# Substitutions in a minibinder against ribosome-binding factor A

The target is ribosome-binding factor A from Candidatus Taylorbacteria.

Target sequence: MNSKVEETKKKNDKIAAIVSVAASEFFKRESDRTSMITVTRTEIKDRSKKALIYITVFPEDKEETALSFTKRKRTELHNYLINETGLVMVPFVDIEIDIGEKNRQKIEAIKLDIK

Starting binder sequence: SLSKEEKKAYRVFLKALKNPKKLEKLLKRFRKAGYSAKRIQQLKNIIEWIKRHSISPEERIKFFKELLKIFGGRKEFLKAD

Backbone model:
Amino acid sequence: MNSKVEETKKKNDKIAAIVSVAASEFFKRESDRTSMITVTRTEIKDRSKKALIYITVFPEDKEETALSFTKRKRTELHNYLINETGLVMVPFVDIEIDIGEKNRQKIEAIKLDIK
Amino acid sequence: SLSKEEKKAYRVFLKALKNPKKLEKLLKRFRKAGYSAKRIQQLKNIIEWIKRHSISPEERIKFFKELLKIFGGRKEFLKAD
Repeated sequence: MNSKVEETKKKNDKIAAIVSVAASEFFKRESDRTSMITVTRTEIKDRSKKALIYITVFPEDKEETALSFTKRKRTELHNYLINETGLVMVPFVDIEIDIGEKNRQKIEAIKLDIK
Repeated sequence: SLSKEEKKAYRVFLKALKNPKKLEKLLKRFRKAGYSAKRIQQLKNIIEWIKRHSISPEERIKFFKELLKIFGGRKEFLKAD
């Protein structure tokens, strides 16, 4: 039934928003001075058991180091979610670079620079 | 190193780092140039991060060049004066 799909999507959107905000706070606290980590979106997967957190990194040459840092902190972030959110079932997290957002930003910059 | 045009934009960028009113003027110009509210907030966040975390002039120039890759906006930097 389409209303169940719509309810699941609304639930996942709420969970994604909560995870994005908490992850942003967590990485802001835990980041070192070498890069700025921005959470751009979160995708809920595996019937809400998994959250894939997408990030961009400034400057770009610190991207690999920042990604490794965030992956090492997955368990700590999961515990942060347990302690700091009201989620009943806290998803396990993983982190990926938001390649799509990087590409959109570069294309936008080129278009606006030409204009 | 910075090109001639980049040097002019860099001076505007440095003023924005030091002066919140100059920063707000710069953000307004990027908004008028067509950047979304989300992208304007990102620009503000990056500039504020650079202010807190650049230790040397060389690091500051590197960060400015990285900023130009994702915002482009040399024209908007120049228009901000």

All structures and reported effects come from computational prediction, and none is measured.

## Round 1: E66->F

Following E66->F, the target is predicted to be bound more weakly than by the parent sequence, here the starting binder. In binder helix 4, E66 rests against target F58 and P59, near the like-charged E60. Phenylalanine removes that repulsion and extends contact to target E60 and D61, while binder K69 pairs with target E60 and binder I70 reaches target F58. These gains do not explain the decline.

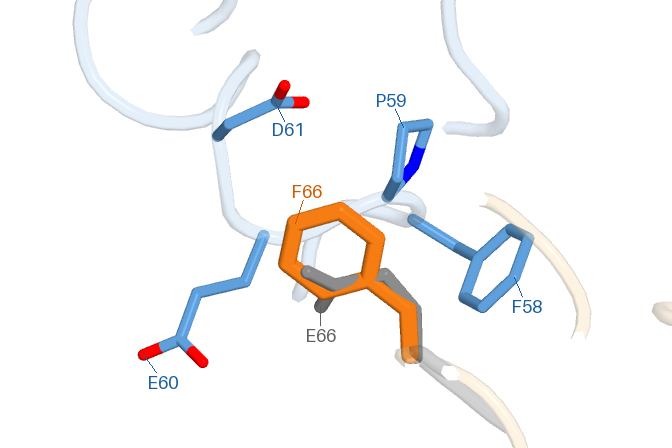
E66->F beside target F58, P59, E60 and D61, with the old side chain gray, the new one orange and target residues blue. Only one of the repeated predictions is pictured each time, with dashes for its possible hydrogen bonds; the text goes by what most predictions agree on, which may be fewer bonds.

## Round 2: I55->F

The binder bearing I55->F is predicted to hold the target better than the parent sequence. Both side chains at this loop position lie against target R33, but an aromatic face may suit arginine's flat, charged end better. Binder W49 gains contact with target R33 and a hydrogen bond to the target D32 backbone. Binder H53 also reaches D32, although binder I50 leaves target F58. The substitution is carried forward.

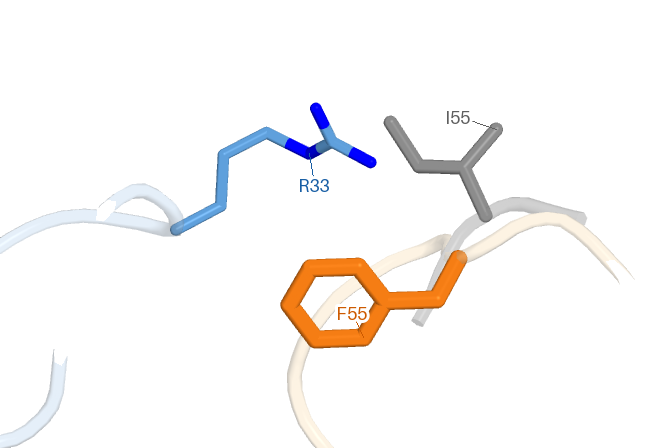
I55->F beside target R33.

## Round 3: E59->Q

E59->Q likely makes the binder neither tighter nor looser than the parent sequence. E59, in binder helix 4, forms a salt bridge with target R33, which neutral glutamine only grazes. The charge pair appears dispensable, and the parent sequence stays.

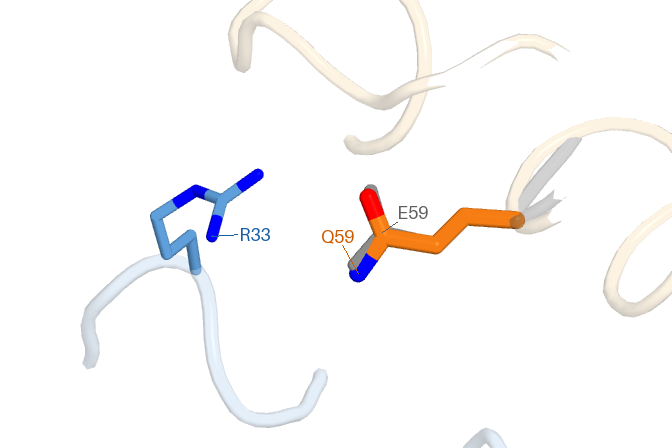
E59->Q beside target R33.

## Round 4: R39->K

The modelled grip on the target loosens with R39->K. Lysine in binder helix 3 keeps the salt bridge to target E108 and the contact with target Q105, but loses the hydrogen bond to Q105. Arginine's longer reach and extra donors may matter here, and a new salt bridge between binder K38 and target E101 does not compensate.

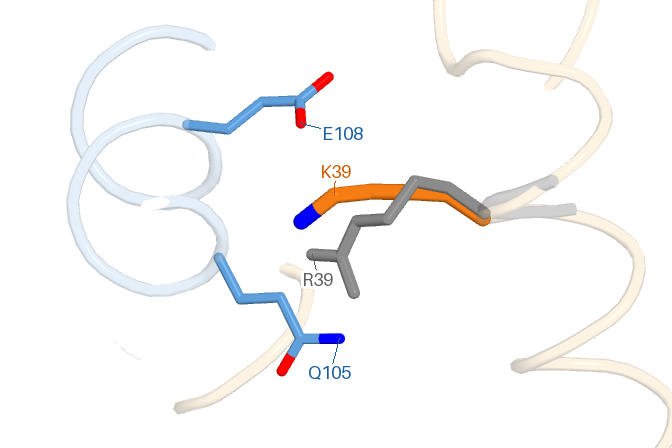
R39->K beside target Q105 and E108.

## Round 5: E59->K

Following E59->K, the complex is predicted to be about as stable as with the parent sequence, which is retained. The salt bridge to target R33 disappears, and lysine makes no lasting target contact. Tolerance of even a reversed charge suggests that this position contributes little.

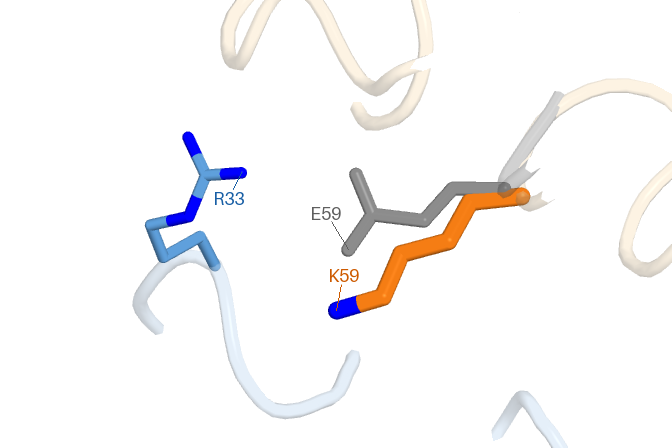
E59->K beside target R33.

## Round 6: E66->H

After E66->H, the target is expected to be bound less well than by the parent sequence. In this parent, binder E66 hydrogen-bonds to the backbone of target E60 despite their like charges. Histidine stays against target F58 and P59 but gives up that bond without adding contacts, which may contribute to the decline.

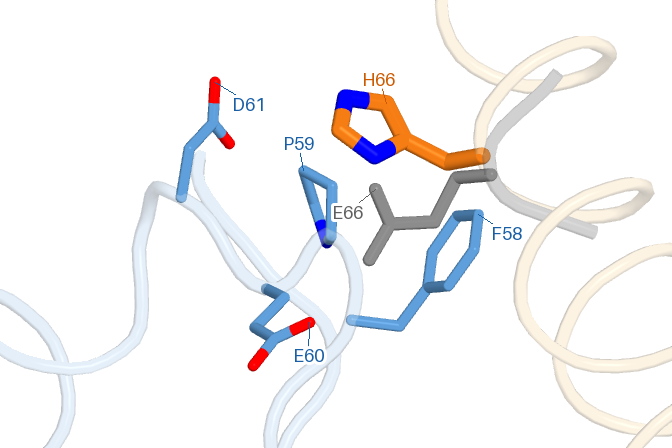
E66->H beside target F58, P59, E60 and D61.

## Round 7: F63->W

The binder bearing F63->W adheres less well than the parent sequence in the prediction. Both rings, in helix 4, meet target F58 and P59, but the bulkier one may displace its neighbors. Binder K62 loses its salt bridge to target D61, and binder E66 its bond to the target E60 backbone. Binder K38 pairs with target E101, while binder R52 approaches the like-charged target K28.

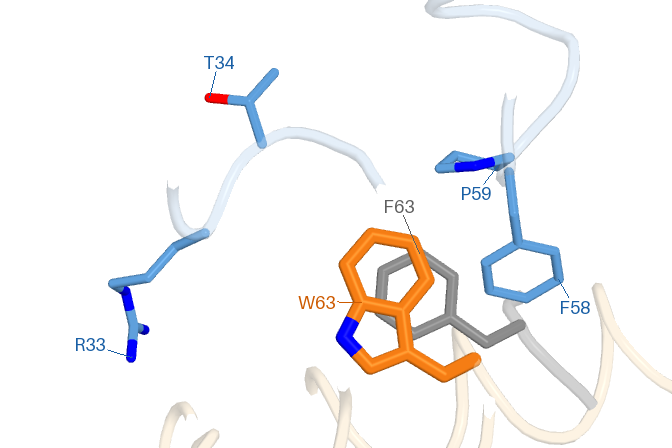
F63->W beside target R33, T34, F58 and P59.

## Round 8: F55->Q

F55->Q likely gives a looser binder than the parent sequence. Glutamine makes no persistent target contact, and the gains of binder W49 and H53 at target D32 and R33 vanish, although binder I50 returns to target F58. This reversal of round 2 supports the idea that the ring steadies the binder against this target loop.

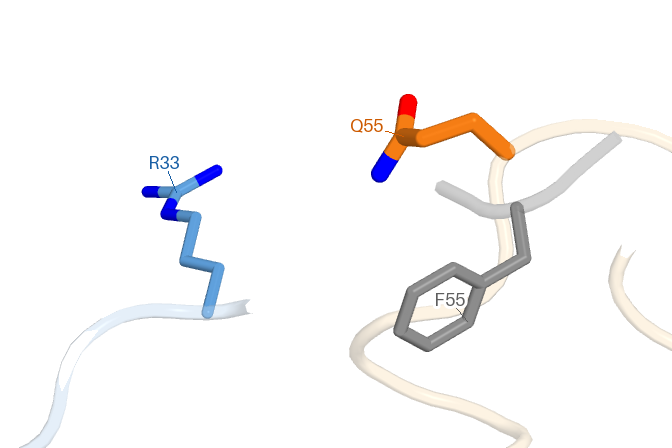
F55->Q beside target R33.

## Round 9: H53->D

The predicted grip of the H53->D variant weakens. Histidine in the binder loop lies against target D32 and R33, whereas aspartate only brushes R33, and binder W49 loses its bond to the D32 backbone. A short acid probably covers less surface and may be repelled by D32.

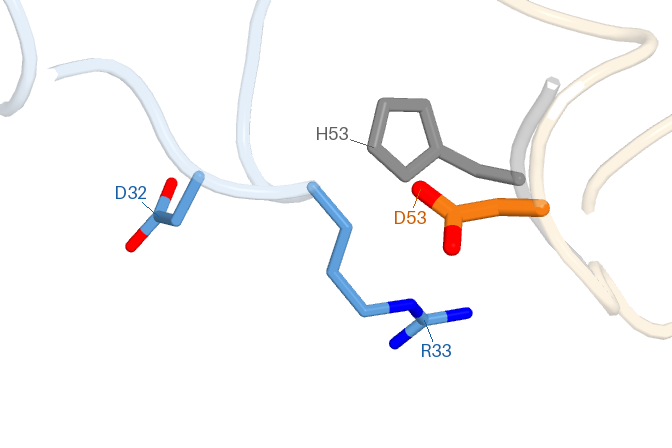
H53->D beside target D32 and R33.

## Round 10: K75->P

With K75->P, the computed stability of the complex is essentially unchanged, and the parent sequence stays. K75, in binder helix 5, hydrogen-bonds to the backbone of target K115, while proline only skims target D113. This bond at the target's flexible-looking terminus seems expendable.

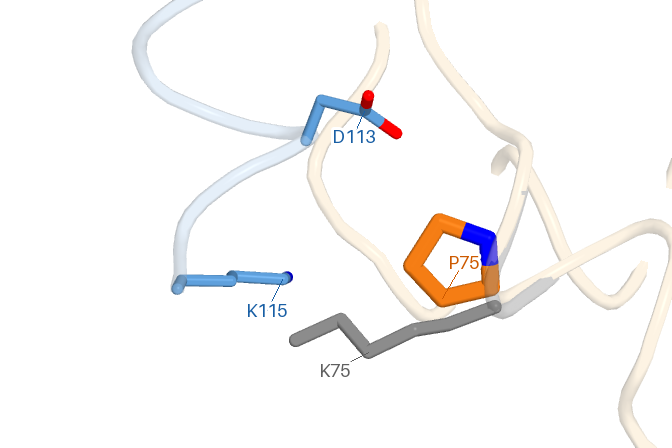
K75->P beside target D113 and K115.

## Round 11: W49->Q

Following W49->Q, the target is predicted to be bound far more weakly than by the parent sequence. From binder helix 3, tryptophan spans target R33, S35, M36 and F58 and hydrogen-bonds to the D32 backbone. The variant cannot be placed reliably on the target, so its contacts are unknown. Glutamine can donate a hydrogen bond, but probably cannot replace the broad nonpolar surface.

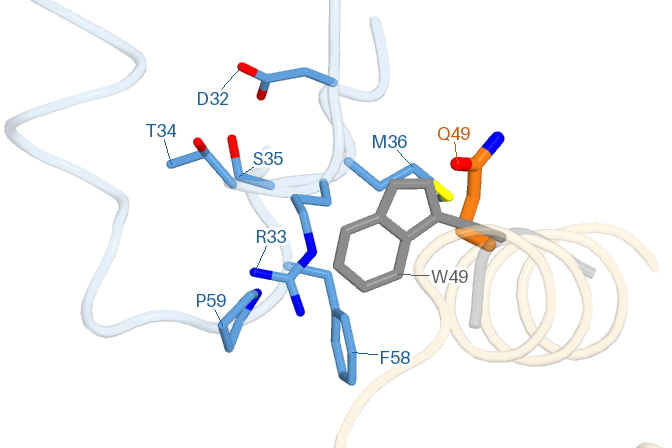
W49->Q, laid onto the parent's pose, beside target D32, R33, T34, S35, M36, F58 and P59.

## Round 12: R74->N

The binder bearing R74->N is expected to stick about as well as the parent sequence, which is retained. Asparagine in helix 5 loses the salt bridge to target D113, and binder G73 loses its backbone bond there. New links from binder K75 to the target D113 backbone and from binder K38 to target E101 may offset this.

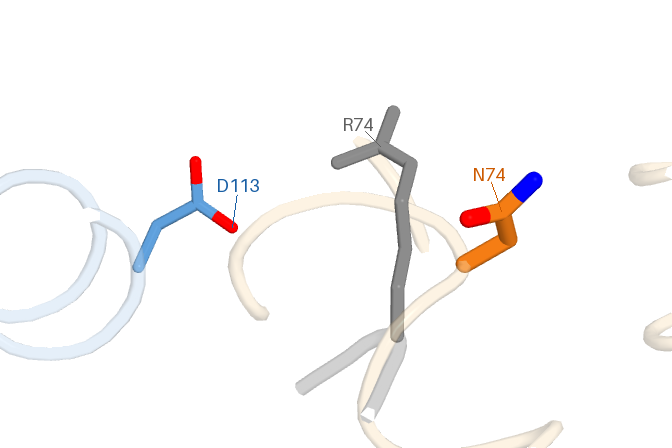
R74->N beside target D113.

## Round 13: Y35->Q

Y35->Q likely makes the binder tighter than the parent sequence. This loop position touches target L112 before and after, but binder F30 and E76 now join it, and binder I50 regains target F58. Binder R39 loses its packing against target Q105 and its salt bridge to target E108. The slimmer, flexible side chain may let the binder settle around L112. The substitution is carried forward alongside F55.

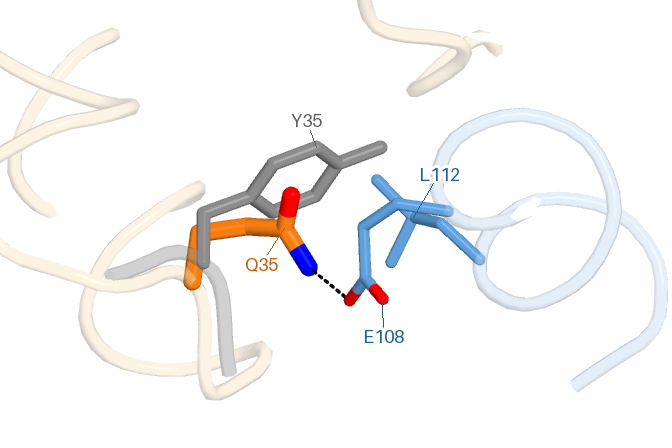
Y35->Q beside target E108 and L112.

## Round 14: Q35->F

The modelled hold on the target slackens with Q35->F. The ring contacts target E108 and L112, and binder R39 recovers the interactions it has just lost. However, binder F30, I50 and I70 part from target L112, F58 and Q105, respectively. Both aromatics trail glutamine, suggesting that a ring here hinders packing elsewhere.

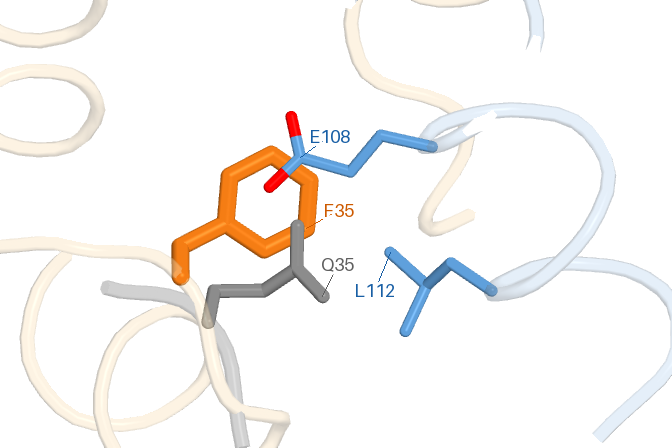
Q35->F beside target E108 and L112.

## Round 15: L67->V

Following L67->V, the complex is predicted to be about equally stable, and the parent sequence stays. Both residues, in binder helix 4, contact target F58, so a smaller nonpolar side chain apparently suffices.

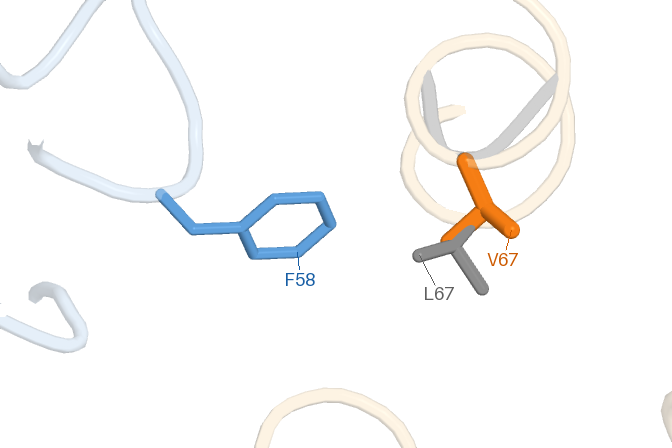
L67->V beside target F58.

## Round 16: F71->Y

After F71->Y, the target is expected to be held less well than by the parent sequence. F71, in binder helix 4, only grazes target A109 and L112, and tyrosine grazes only L112. Binder K38 pairs with target E101, but the three contacts lost in round 14 disappear again. The added hydroxyl may shift the binder's seating.

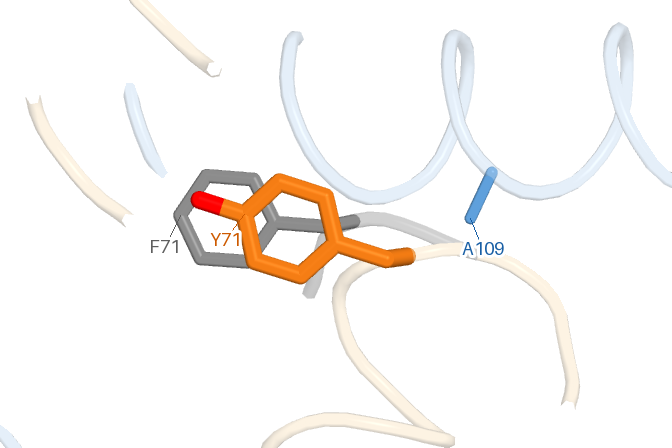
F71->Y beside target A109.

## Round 17: F71->H

The binder bearing F71->H is predicted to attach about as well as the parent sequence, which is retained. Histidine keeps the faint contacts with target A109 and L112. Binder R39 regains its salt bridge to target E108, while binder L67 leaves target F58. Tolerance of this smaller polar ring suggests that length, more than polarity, limits tyrosine.

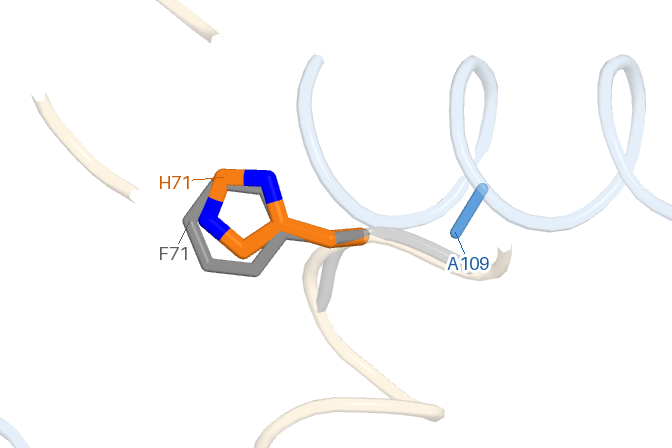
F71->H beside target A109.

## Round 18: E66->F

In the present parent sequence, E66->F likely makes the binder neither tighter nor looser, and it is not adopted. Phenylalanine keeps contact with target F58, P59 and E60 and adds D61, shedding both the repulsion and the backbone bond at E60. That bond is therefore apparently replaceable. The contrast with round 1 suggests dependence on the surrounding sequence, though the contacts do not show why.

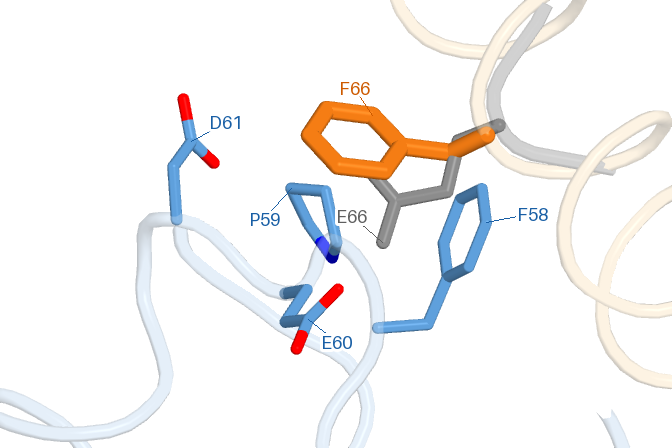
E66->F beside target F58, P59, E60 and D61.

## Round 19: A33->Q

The predicted grip of the A33->Q variant loosens. Alanine in binder helix 2 lies at the fringe of target L112 and K115. Glutamine presses against L112, but binder E76 loses that residue and binder I50 loses target F58. The longer side chain may crowd this site.

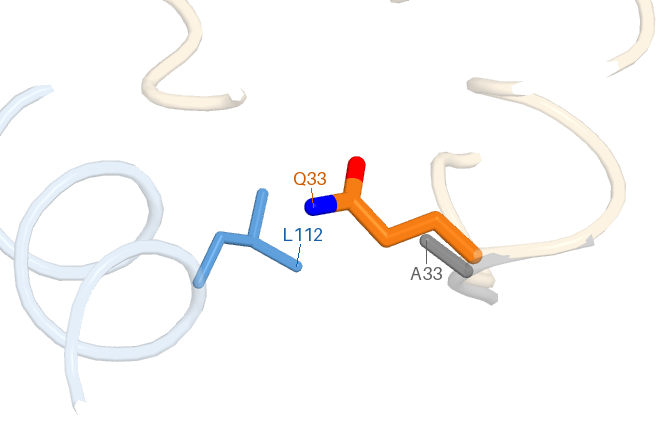
A33->Q beside target L112.

## Final design and target preferences

The best design carries I55->F and Y35->Q. It is predicted to bind far better than the starting binder, with a confidently modelled interface.

Final binder sequence: SLSKEEKKAYRVFLKALKNPKKLEKLLKRFRKAGQSAKRIQQLKNIIEWIKRHSFSPEERIKFFKELLKIFGGRKEFLKAD

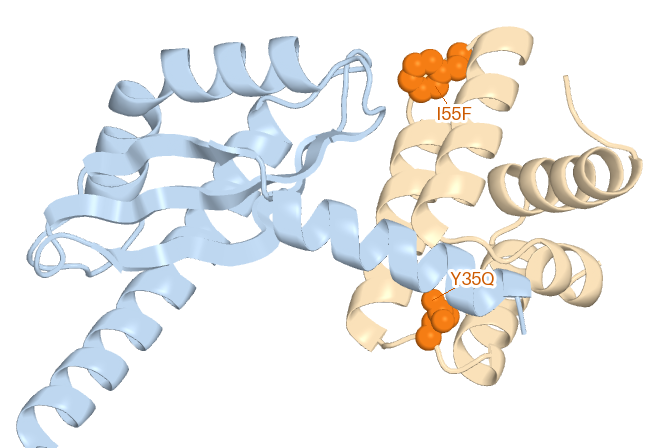
The final complex, with the target pale blue, the binder pale orange and side chains that differ from the start as orange spheres.

The predictions favor a nonpolar cluster around target M36, F58 and P59, anchored by binder W49, whose replacement is the most damaging tested. Binder I46, I50, F63, L67 and I70 complete the cluster, with phenylalanine preferred over tryptophan at 63 and valine tolerated at 67. Against target D32 and R33, they favor rings at binder positions 53 and 55.

Along the target helix bearing Q105, E108 and L112, the predictions favor arginine over lysine at binder position 39, glutamine over aromatics at 35, alanine over glutamine at 33, and phenylalanine or histidine over tyrosine at 71. Glutamate at binder position 66 is never bettered, while the charges at 59, 74 and 75 appear individually dispensable. The changes to avoid are small polar replacements for the rings at binder positions 49, 53 and 55, and added bulk near target L112, where a new local contact can cost several others.